Engineering an antibody Fv against a Micromonosporaceae phosphatase-domain protein

Target, a phosphotyrosine protein phosphatase I domain-containing protein (possibly a single domain of it): MSTDIPALLAATTAKLTAQFDGAHPHDTVARLVSDSYVALHRTAFADPRLPKLAERFATDRLTALAPADSTPSVLFICIHNAGRSQMGAALMRHHAQGAVQVHSAGSQPAATVSKSAAAVLADLGLTLDDAYSKPITAEILAAVDVVVIAGGSEAVPRLPGPRYEIWDLPHPPGNDLDGLRAIRDDIDTRVQALCAELNG

Starting Fv: VH: EVQLVESGGGLVQPKGSLKLSCATSGFTFSDYFMHWVRQAPGKDLEWVARIFAEANDYATYYAASVKDRITISRDDSQSMLYLEMNSLRSEDTAMYYCVREINYFYGYTLDFWGQGTTLTVSS VL: EIQMTQTTSSLSASLGDRVTISCRASQDIFNAVNWYQQQPDGAVKLLIYYANNLQSGVPSRFSGSGSGTDYSLTITNLEQEDIATYFCQQDSGISMTFGGGTKLEIK

The two are predicted to dock like this:
């Protein structure tokens, strides 16, 4: 079956319009679905998950525009959304157990998440199998309670609303797994403190 | 201040080879995706190649017109971008630009361009 | 591959004028279009990204608009420094493509 992208995006738009049950006009959903697909396609155009990821990304953006509850939320940002921000997000999901809504993004998203980051998280029984790199979006950035910048602060726009925290983390070495474990452990300590703050 | 300085252009015979360089400064080079873009005399701008960062295993992509003859590479420790060109043809005659990519909300864009270096392939 | 067409290859206008430069994509590119200025000496800079966002340091007399397949760059209050060639560029696929350029001359 050939990939008919306009047809796939139209089907996703119809699905999400129904899923949000009147919270968003159809044209808003259509725009966010299309924008999400294009944004991911630029850096991950060979990823076979791309239609599914575009739906997930659009869902997160639509949720940010019309939050269902007051669950605390955090956005982890690094440059590529492949290492530090993915580790922060995975560790926060682990510690918060659903009590914190967790996002991640990058100012220069990678095509794929870091294999080294996945490896050092696997030491803790965590995985990045479902993770993907994505750009910073205005909807999510404006909606979260806390933005954690783990790298590339000069490229992160500032919007009113969230509290911004800059975590002064080392630039992760590519193949130095022990150095990466030290960075992971630093992130884990900071994530536990932030999780306690957000749930207290 | 962001600076991109290309070098290594010149006159080359057909079927010859040349390696272009781009020295970068004023930003953390290893964090950015990089491109080469060219423009033949009197012609359109043409994207040539893209190289990602270490987080992407330095993945590379090429325009179809240059695939298999051109190699983009980078040396993050020296903040250098390279374009190695082999089997040169007259249509490769152009100004070659070193270009930085950045993401600005939903979009990747080519936000800083070098001054260019000229490659001429003799006829 | 997505083609970008700028049907107007050159324009002449007077200082202080308003001009609009058009660009058409061969398929919907969902606002994934950027605009660049190329000076006569060959120097290139980004003006507009993602259809309608002004790059930092670019004068507010530049603006972008459009959707779907049809996009425009508008320049108001033309100044001498605006003598340049203007290119649109799509960034929605495996490869980037540029329009053919529109050369702006001031009478």
């Amino acid at each position: 079956m050939s990939t008919d992208i306009p047809a796939l995006l139209a089907a996703t738009t119809a699905k999400l319009t129904a899923q949000f049950d009147g919270a968003h006009p159809h044209d808003t959903v259509a725009r966010l679905v299309s924008d999400s697909y294009v944004a991911l396609h630029r850096t991950a155009f060979a990823d076979p998950r791309l239609p599914k990821l575009a739906e997930r990304f659009a869902t997160d953006r639509l949720t940010a525009l019309a939050p269902a509850d007051s669950t605390p939320s955090v956005l982890f940002i690094c440059i590529h959304n492949a290492g530090r921000s993915q580790m922060g997000a995975a560790l926060m999901r682990h510690h918060a157990q659903g009590a914190v809504q967790v996002h991640s993004a990058g100012s220069q998203p990678a095509a794929t998440v870091s294999k080294s980051a996945a490896a050092v998280l696997a030491d803790l029984g965590l995985t990045l199998d479902d993770a993907y790199s994505k750009p910073i979006t205005a909807e999510i950035l404006a909606a979260v309670d806390v933005v954690v910048i783990a790298g590339g602060s000069e490229a992160v726009p500032r919007l009113p609303g969230p509290r911004y925290e800059i975590w002064d983390l080392p630039h992760p070495p590519g193949n130095d797994l022990d150095g990466l474990r030290a960075i992971r452990d630093d992130i884990d300590t900071r994530v536990q403190a932030l999780c306690a703050e957000l749930n207290g | 201040e962001v600076q991109l300085v290309e070098s290594g252009g010149g006159l080359v015979q057909p079927k010859g080879s040349l390696k272009l360089s781009c020295a970068t400064s004023g930003f953390t080079f290893s964090d950015y995706f990089m491109h080469w873009v060219r423009q033949a005399p009197g012609k359109d701008l043409e994207w040539v190649a893209r190289i990602f960062a270490e987080a992407n295993d330095y993945a590379t992509y090429y325009a179809a017109s240059v695939k298999d003859r051109i190699t983009i590479s980078r040396d993050d420790s020296q903040s250098m971008l390279y374009l190695e060109m082999n089997s040169l043809r007259s249509e490769d005659t152009a100004m070659y630009y070193c270009v930085r990519e950045i993401n600005y909300f939903y979009g990747y864009t080519l936000d800083f361009w070098g001054q260019g270096t000229t490659l001429t392939v003799s006829s | 591959e997505i083609q970008m067409t700028q049907t107007t290859s050159s324009l002449s206008a007077s200082l202080g004028d308003r001009v609009t430069i058009s660009c058409r994509a061969s398929q919907d590119i969902f606002n994934a279009v950027n605009w660049y200025q190329q000076q006569p000496d060959g120097a290139v800079k980004l003006l507009i990204y993602y259809a309608n966002n002004l790059q930092s340091g670019v004068p507010s007399r530049f603006s972008g608009s459009g959707s779907g397949t049809d996009y425009s760059l508008t320049i108001t209050n033309l100044e001498q420094e605006d003598i340049a060639t203007y290119f649109c560029q799509q960034d929605s696929g495996i490869s980037m493509t540029f329009g053919g350029g529109t050369k702006l001359e001031i009478k």

Residues prefixed H: or L: belong to the antibody's heavy or light chain, and unprefixed residues belong to the target. Numbering runs sequentially along each chain rather than following an antibody scheme. All structures, and all judgments of whether binding rose or fell, were computed rather than measured.

The site combined helices and loops. In the starting model, the light chain lay along the helical stretch from Ser34 to Arg42 and reached Phe45 just beyond it. The heavy chain met Arg42, Thr43 and Phe45, the loops containing His80 and Gln108 to Ala110, and a patch around Ile136, Ala138 and Pro157. Each round altered the running best, initially the starting Fv, and was compared with it.

Round 1. The substitution L:Y50W replaced a CDR-L2 tyrosine that packed against Asp35 and hydrogen-bonded to it. The calculations marked it as a likely setback, and it was dropped. The variant could not be placed reliably on the target, so its contacts were unknown. Tryptophan is larger and lacks the phenolic hydroxyl, and it may have been unable to reproduce the bond to the aspartate.

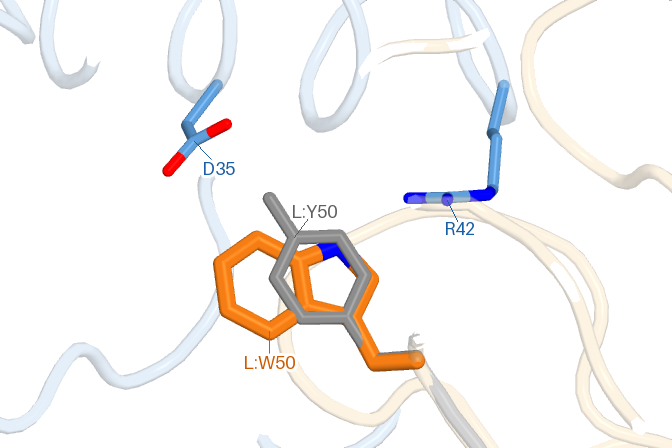
L:Y50W near Asp35 and Arg42, with the variant laid onto the earlier design's pose and the old side chain in gray, the new one in orange and target residues in blue. In every panel, a dashed line is a polar contact in that particular model; the text goes by what most predictions agree on, which may be fewer bonds.

Round 2. In CDR-H1, H:F33I replaced a phenylalanine that rested against Thr43 and Gln108. Once it was in the sequence, predicted affinity was far lower, and the phenylalanine was retained. No dependable model of the complex emerged. Isoleucine is also hydrophobic, but its shorter, branched side chain probably could not span the two target segments as a flat ring did.

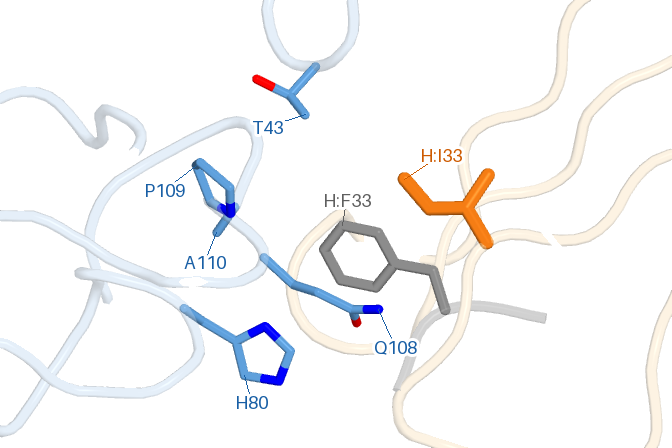
H:F33I with Thr43, His80 and Gln108 to Ala110.

Round 3. L:S92T added a methyl group to a CDR-L3 serine whose backbone hydrogen-bonded to His41. With this substitution, computed binding weakened, so the starting Fv remained the running best. The variant's position on the target was uncertain. Threonine branches at the β-carbon, next to the main chain, and may have disturbed the loop shape that the backbone bond required.

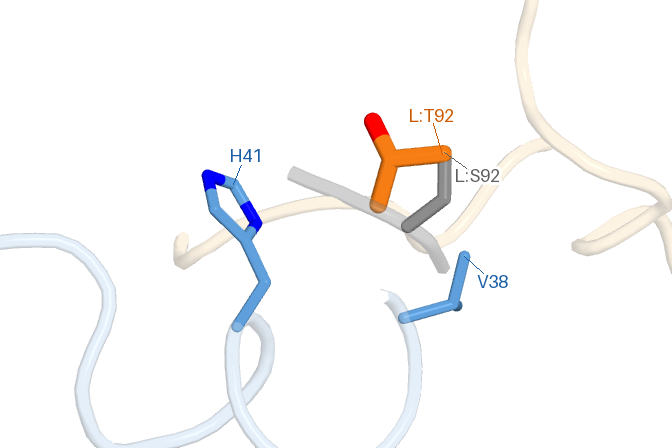
L:S92T beside Val38 and His41.

Round 4. H:N103W replaced a CDR-H3 asparagine that only grazed Gly106 to Gln108, Pro135 and Ile136. In the computational screen, it was predicted to strengthen binding, and the variant became the running best. The tryptophan packed against Ala39 and Pro135 and hydrogen-bonded to the backbone of Ile136. Around Arg42, H:Glu101 gained a salt bridge, H:Arg50 came close and L:Asp91 lost a backbone hydrogen bond. The indole probably filled underused space, offering both a broad nonpolar face and a hydrogen-bond donor.

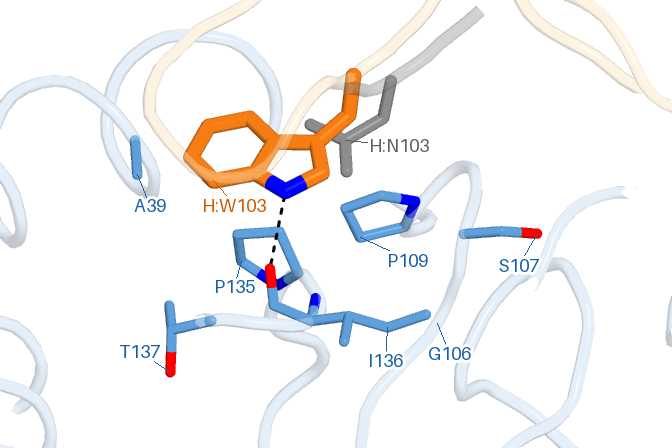
H:N103W among Ala39, Gly106, Ser107, Pro109 and Pro135 to Thr137.

Round 5. H:R50Y removed a CDR-H2 arginine that lay near the similarly charged Arg42. Introduced into the running best, it produced a large predicted loss in binding and was discarded. The complex could not be modelled with confidence. Relief of charge repulsion alone would have suggested the opposite result, so the arginine may have had a structural role, or the rigid ring may have fitted poorly.

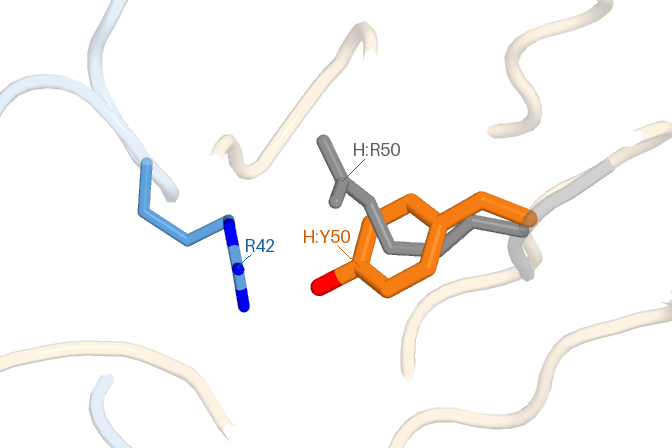
H:R50Y near Arg42, with the variant laid onto the earlier design's pose.

Round 6. H:Y106F removed the hydroxyl from a CDR-H3 tyrosine that, in the running best, made only slight contact with Ala138. The variant's modelled grip on the target was far looser than before, and the tyrosine stayed. The phenylalanine merely brushed Arg31, Asp35, Arg61, Ala138 and Glu139, while H:Phe52 and H:Asn56 gained contacts elsewhere. These changes did not explain so large a loss, although the mostly charged surroundings may have suited a ring with a polar tip.

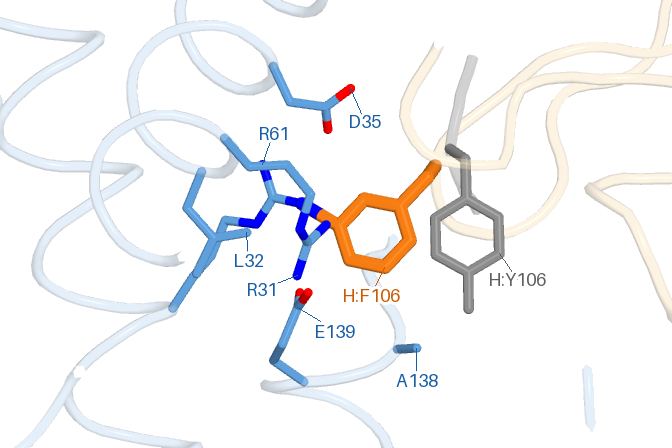
H:Y106F with Arg31, Leu32, Asp35, Arg61, Ala138 and Glu139.

Round 7. H:N56Y replaced a CDR-H2 asparagine that packed against Ala110. It was computed to be a likely setback, and a large one, so it was not kept. No trustworthy binding arrangement was found. A long aromatic side chain may have been hard to accommodate against the target's Pro109 to Thr112 loop.

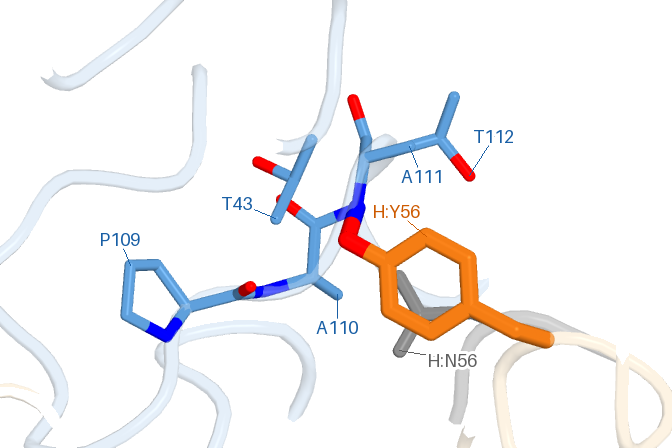
H:N56Y beside Thr43 and Pro109 to Thr112.

Round 8. In CDR-L3, L:I94M replaced an isoleucine that lay against Phe45. Once methionine was in place, affinity was expected to be lower, and the running best was unchanged. The new side chain still met Phe45 and also reached His41 and Arg42. Its wider reach did not help, perhaps because ordering a flexible methionine cost more than the added packing returned.

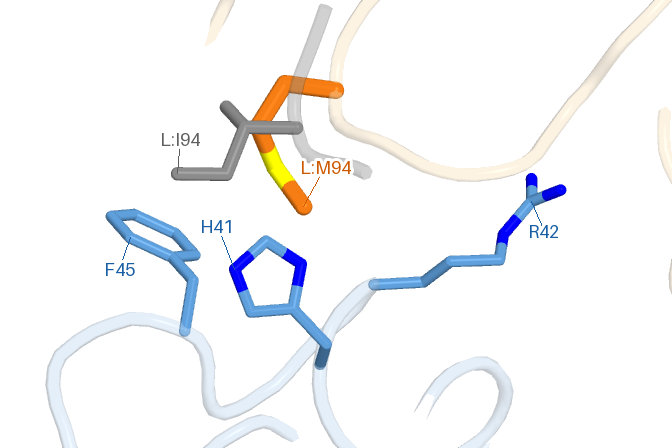
L:I94M with His41, Arg42 and Phe45.

Round 9. H:N56I returned to the asparagine beside Ala110. With isoleucine there, predicted binding weakened sharply, and the substitution was dropped. Again the variant could not be positioned reliably. Isoleucine is close to asparagine in size, so together with round 7 this suggested that the position favored a side chain both compact and polar.

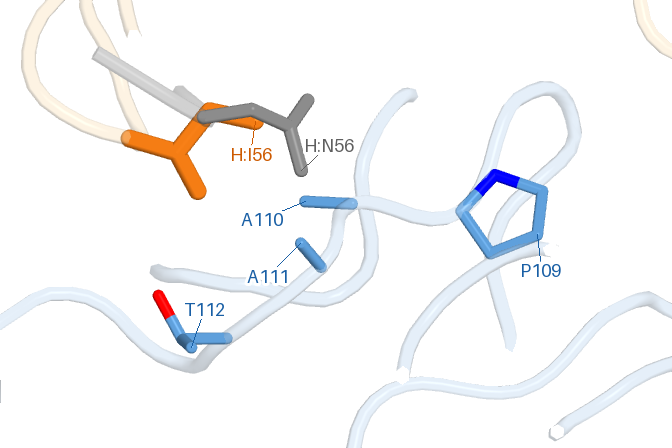
H:N56I beside Pro109 to Thr112.

Round 10. H:A53T enlarged a CDR-H2 alanine that packed against His80. The screen predicted stronger binding, and the substitution joined H:N103W in the running best. Threonine kept the His80 contact. H:Asn56 gained a hydrogen bond to the backbone of Ala111, and L:Tyr50 gained packing and a backbone hydrogen bond with Arg31, while H:Glu101 lost its backbone bond to Gln108. The benefit may therefore have come from a small adjustment of the loop or of the whole Fv.

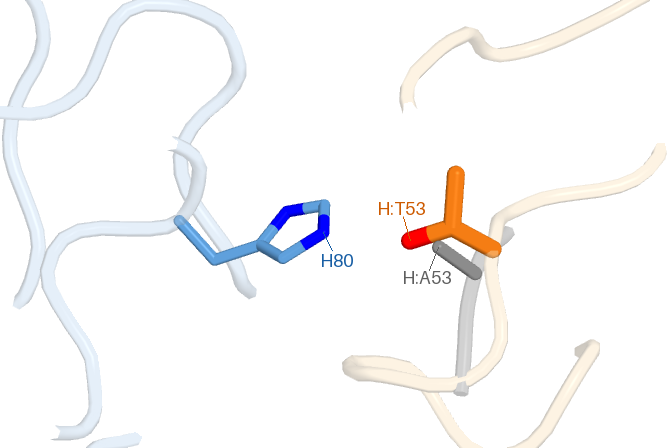
H:A53T next to His80.

Round 11. H:F105L replaced a CDR-H3 phenylalanine that packed against Thr137, Ala138, Leu141, Pro157 and Leu159. Introduced into the running best, it produced a predicted gain in binding and was carried forward. Leucine covered less of the patch, keeping Ala138 and Pro157. However, H:Tyr106 now packed against Ala138, H:Arg50 packed against Arg42, and H:Glu101 recovered its bond to Gln108. The smaller hydrophobic group probably allowed the rest of the loop to settle more closely.

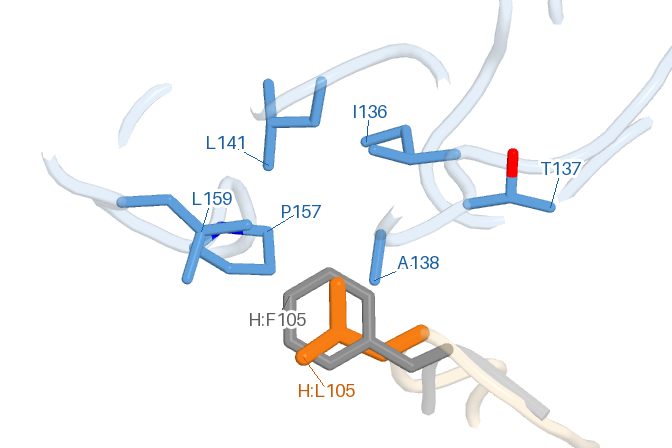
H:F105L with Ile136 to Ala138, Leu141, Pro157 and Leu159.

Round 12. H:F52K replaced a CDR-H2 phenylalanine in only light contact with Arg42 and Thr43. The variant's computed grip was far looser than before, and it was set aside. Lysine touched the same residues just as lightly. H:Leu105 gained contact with Thr137, but H:Arg50 lost its packing on Arg42, and the backbone bonds from H:Glu101 to Gln108 and from L:Asp91 to Arg42 disappeared. The ring may have supported its neighbors, and another positive charge near Arg42 may have added to the loss.

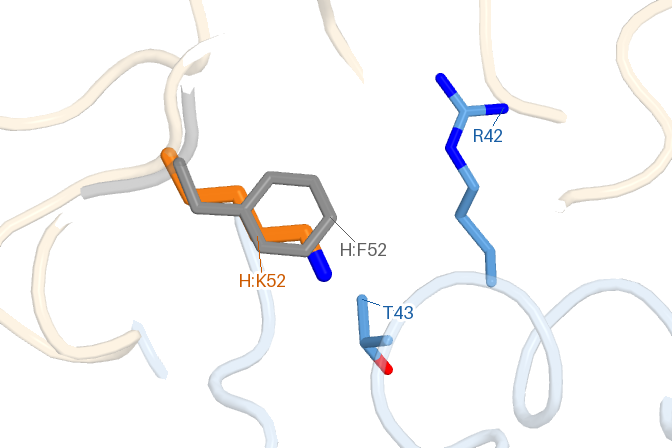
H:F52K near Arg42 and Thr43.

Round 13. H:F52I and H:T53P were made together, replacing the same phenylalanine near Arg42 and Thr43 and the threonine against His80. The pair was predicted to be a major setback, and neither was kept. Proline still met His80, but isoleucine made no lasting contact with the target. Contacts also shifted in the light chain, where L:Phe30 left Val38 and L:Asn52 lost a hydrogen bond to Arg31. Loss of the ring was a plausible cause, as in round 12, but its effect could not be separated from proline's constraint on the backbone.

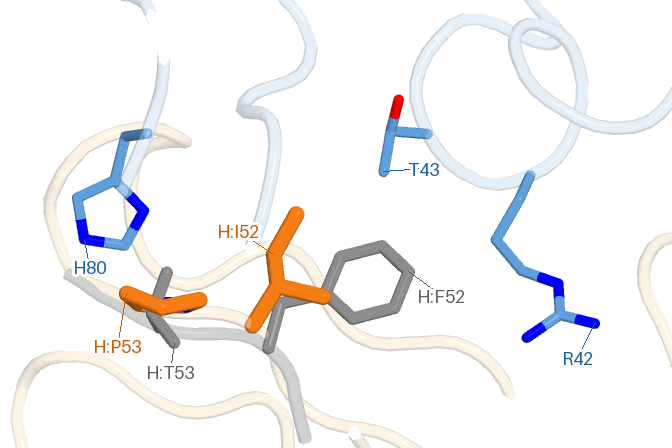
H:F52I and H:T53P with Arg42, Thr43 and His80.

Round 14. H:N56D was combined with L:S92F. The asparagine had packed against Ala110 and bonded to the backbone of Ala111, while the serine by now only skimmed Val38 and His41. Once both substitutions were in the sequence, predicted affinity was higher, and both entered the running best. The aspartate packed against Ala110 and Ala111 and hydrogen-bonded to the backbones of Ala111 and Thr112 and to the Thr112 side chain. The phenylalanine lay against Tyr37 and Val38, with its backbone bonded to His41. Elsewhere, H:Arg50 bonded to the backbone of Arg42, and H:Tyr32 and H:Trp103 took over contacts with Gln108 from H:Phe33 and H:Glu101. A compact carboxylate suits a loop presenting backbone NH and hydroxyl groups, and the ring's fit suggested that size alone had not been the difficulty in round 3. Neither substitution was tested alone, so the gain could be credited only to the pair.

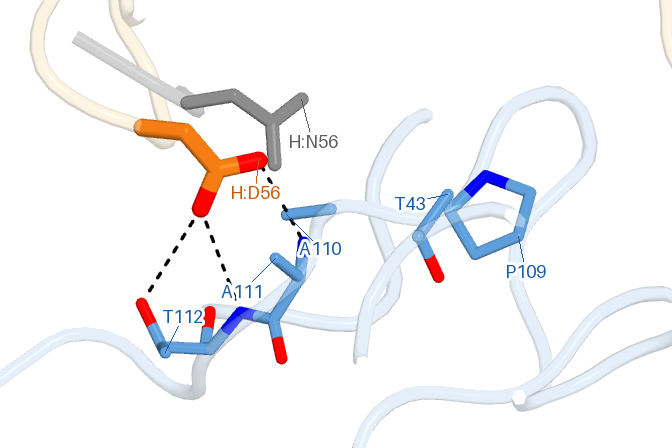
H:N56D beside Thr43 and Pro109 to Thr112.

Round 15. H:W103E replaced the tryptophan that packed against Ala39 and Pro135 and hydrogen-bonded to Gln108 and the backbone of Ile136. With glutamate, modelled binding weakened, and the tryptophan was retained. Glutamate kept its backbone bond to Gln108 and packed against Gln108, Pro109 and Pro135, but the Ala39 contact and Ile136 bond were gone. H:Leu105 also lost its packing on Ala138. A carboxylate can neither donate the indole's hydrogen bond nor match its nonpolar surface, which supported the interpretation of round 4.

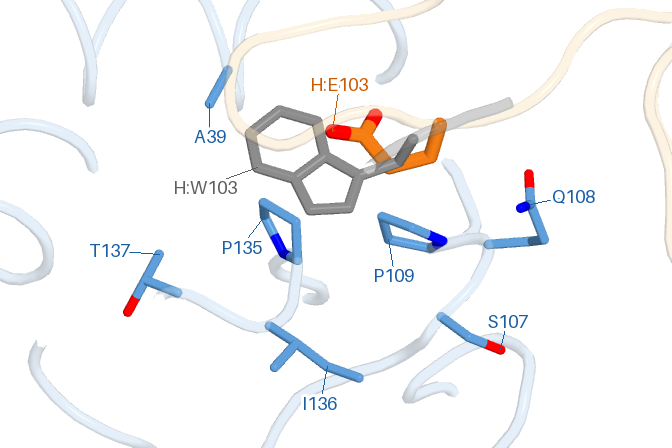
H:W103E among Ala39, Ser107 to Pro109 and Pro135 to Thr137.

The best design overall was that of round 14, carrying H:A53T, H:N56D, H:N103W, H:F105L and L:S92F. It was predicted to bind far better than the starting Fv, and its interface was modelled with confidence.

Final Fv: VH: EVQLVESGGGLVQPKGSLKLSCATSGFTFSDYFMHWVRQAPGKDLEWVARIFTEADDYATYYAASVKDRITISRDDSQSMLYLEMNSLRSEDTAMYYCVREIWYLYGYTLDFWGQGTTLTVSS VL: EIQMTQTTSSLSASLGDRVTISCRASQDIFNAVNWYQQQPDGAVKLLIYYANNLQSGVPSRFSGSGSGTDYSLTITNLEQEDIATYFCQQDFGISMTFGGGTKLEIK

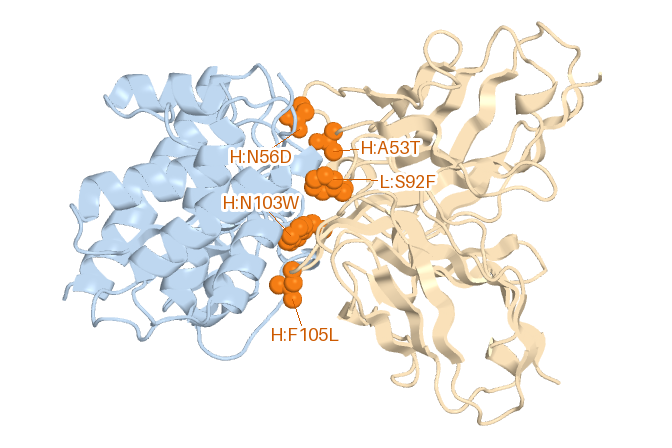
The whole final complex, with the target in pale blue, the binder in pale orange and side chains that differ from the start as orange spheres.

On the heavy chain, the predictions favored a large ring with a hydrogen-bond donor at H:103, facing Ala39, Pro135 and Ile136, and a moderately sized hydrophobic residue at H:105, facing Ala138 and Pro157. They favored threonine over alanine at H:53 beside His80, and a compact polar residue at H:56 against Ala110 to Thr112. Phenylalanine was preferred at H:33 and H:52 near Thr43, tyrosine at H:106, and arginine at H:50, which joined the salt-bridging H:Glu101 around Arg42. On the light chain, they favored L:Tyr50 against Asp35 and L:Ile94 against Phe45. L:Phe92 on Tyr37 and Val38 was supported only in combination with H:Asp56.

The predictions disfavored bulky or hydrophobic residues at H:56, glutamate at H:103, lysine at H:52 and threonine at L:92. Even conservative-looking changes at H:33, H:106, L:50 and L:94 were computed to cost affinity. A side chain's fit with its neighbors was a better guide than how much of the target it touched.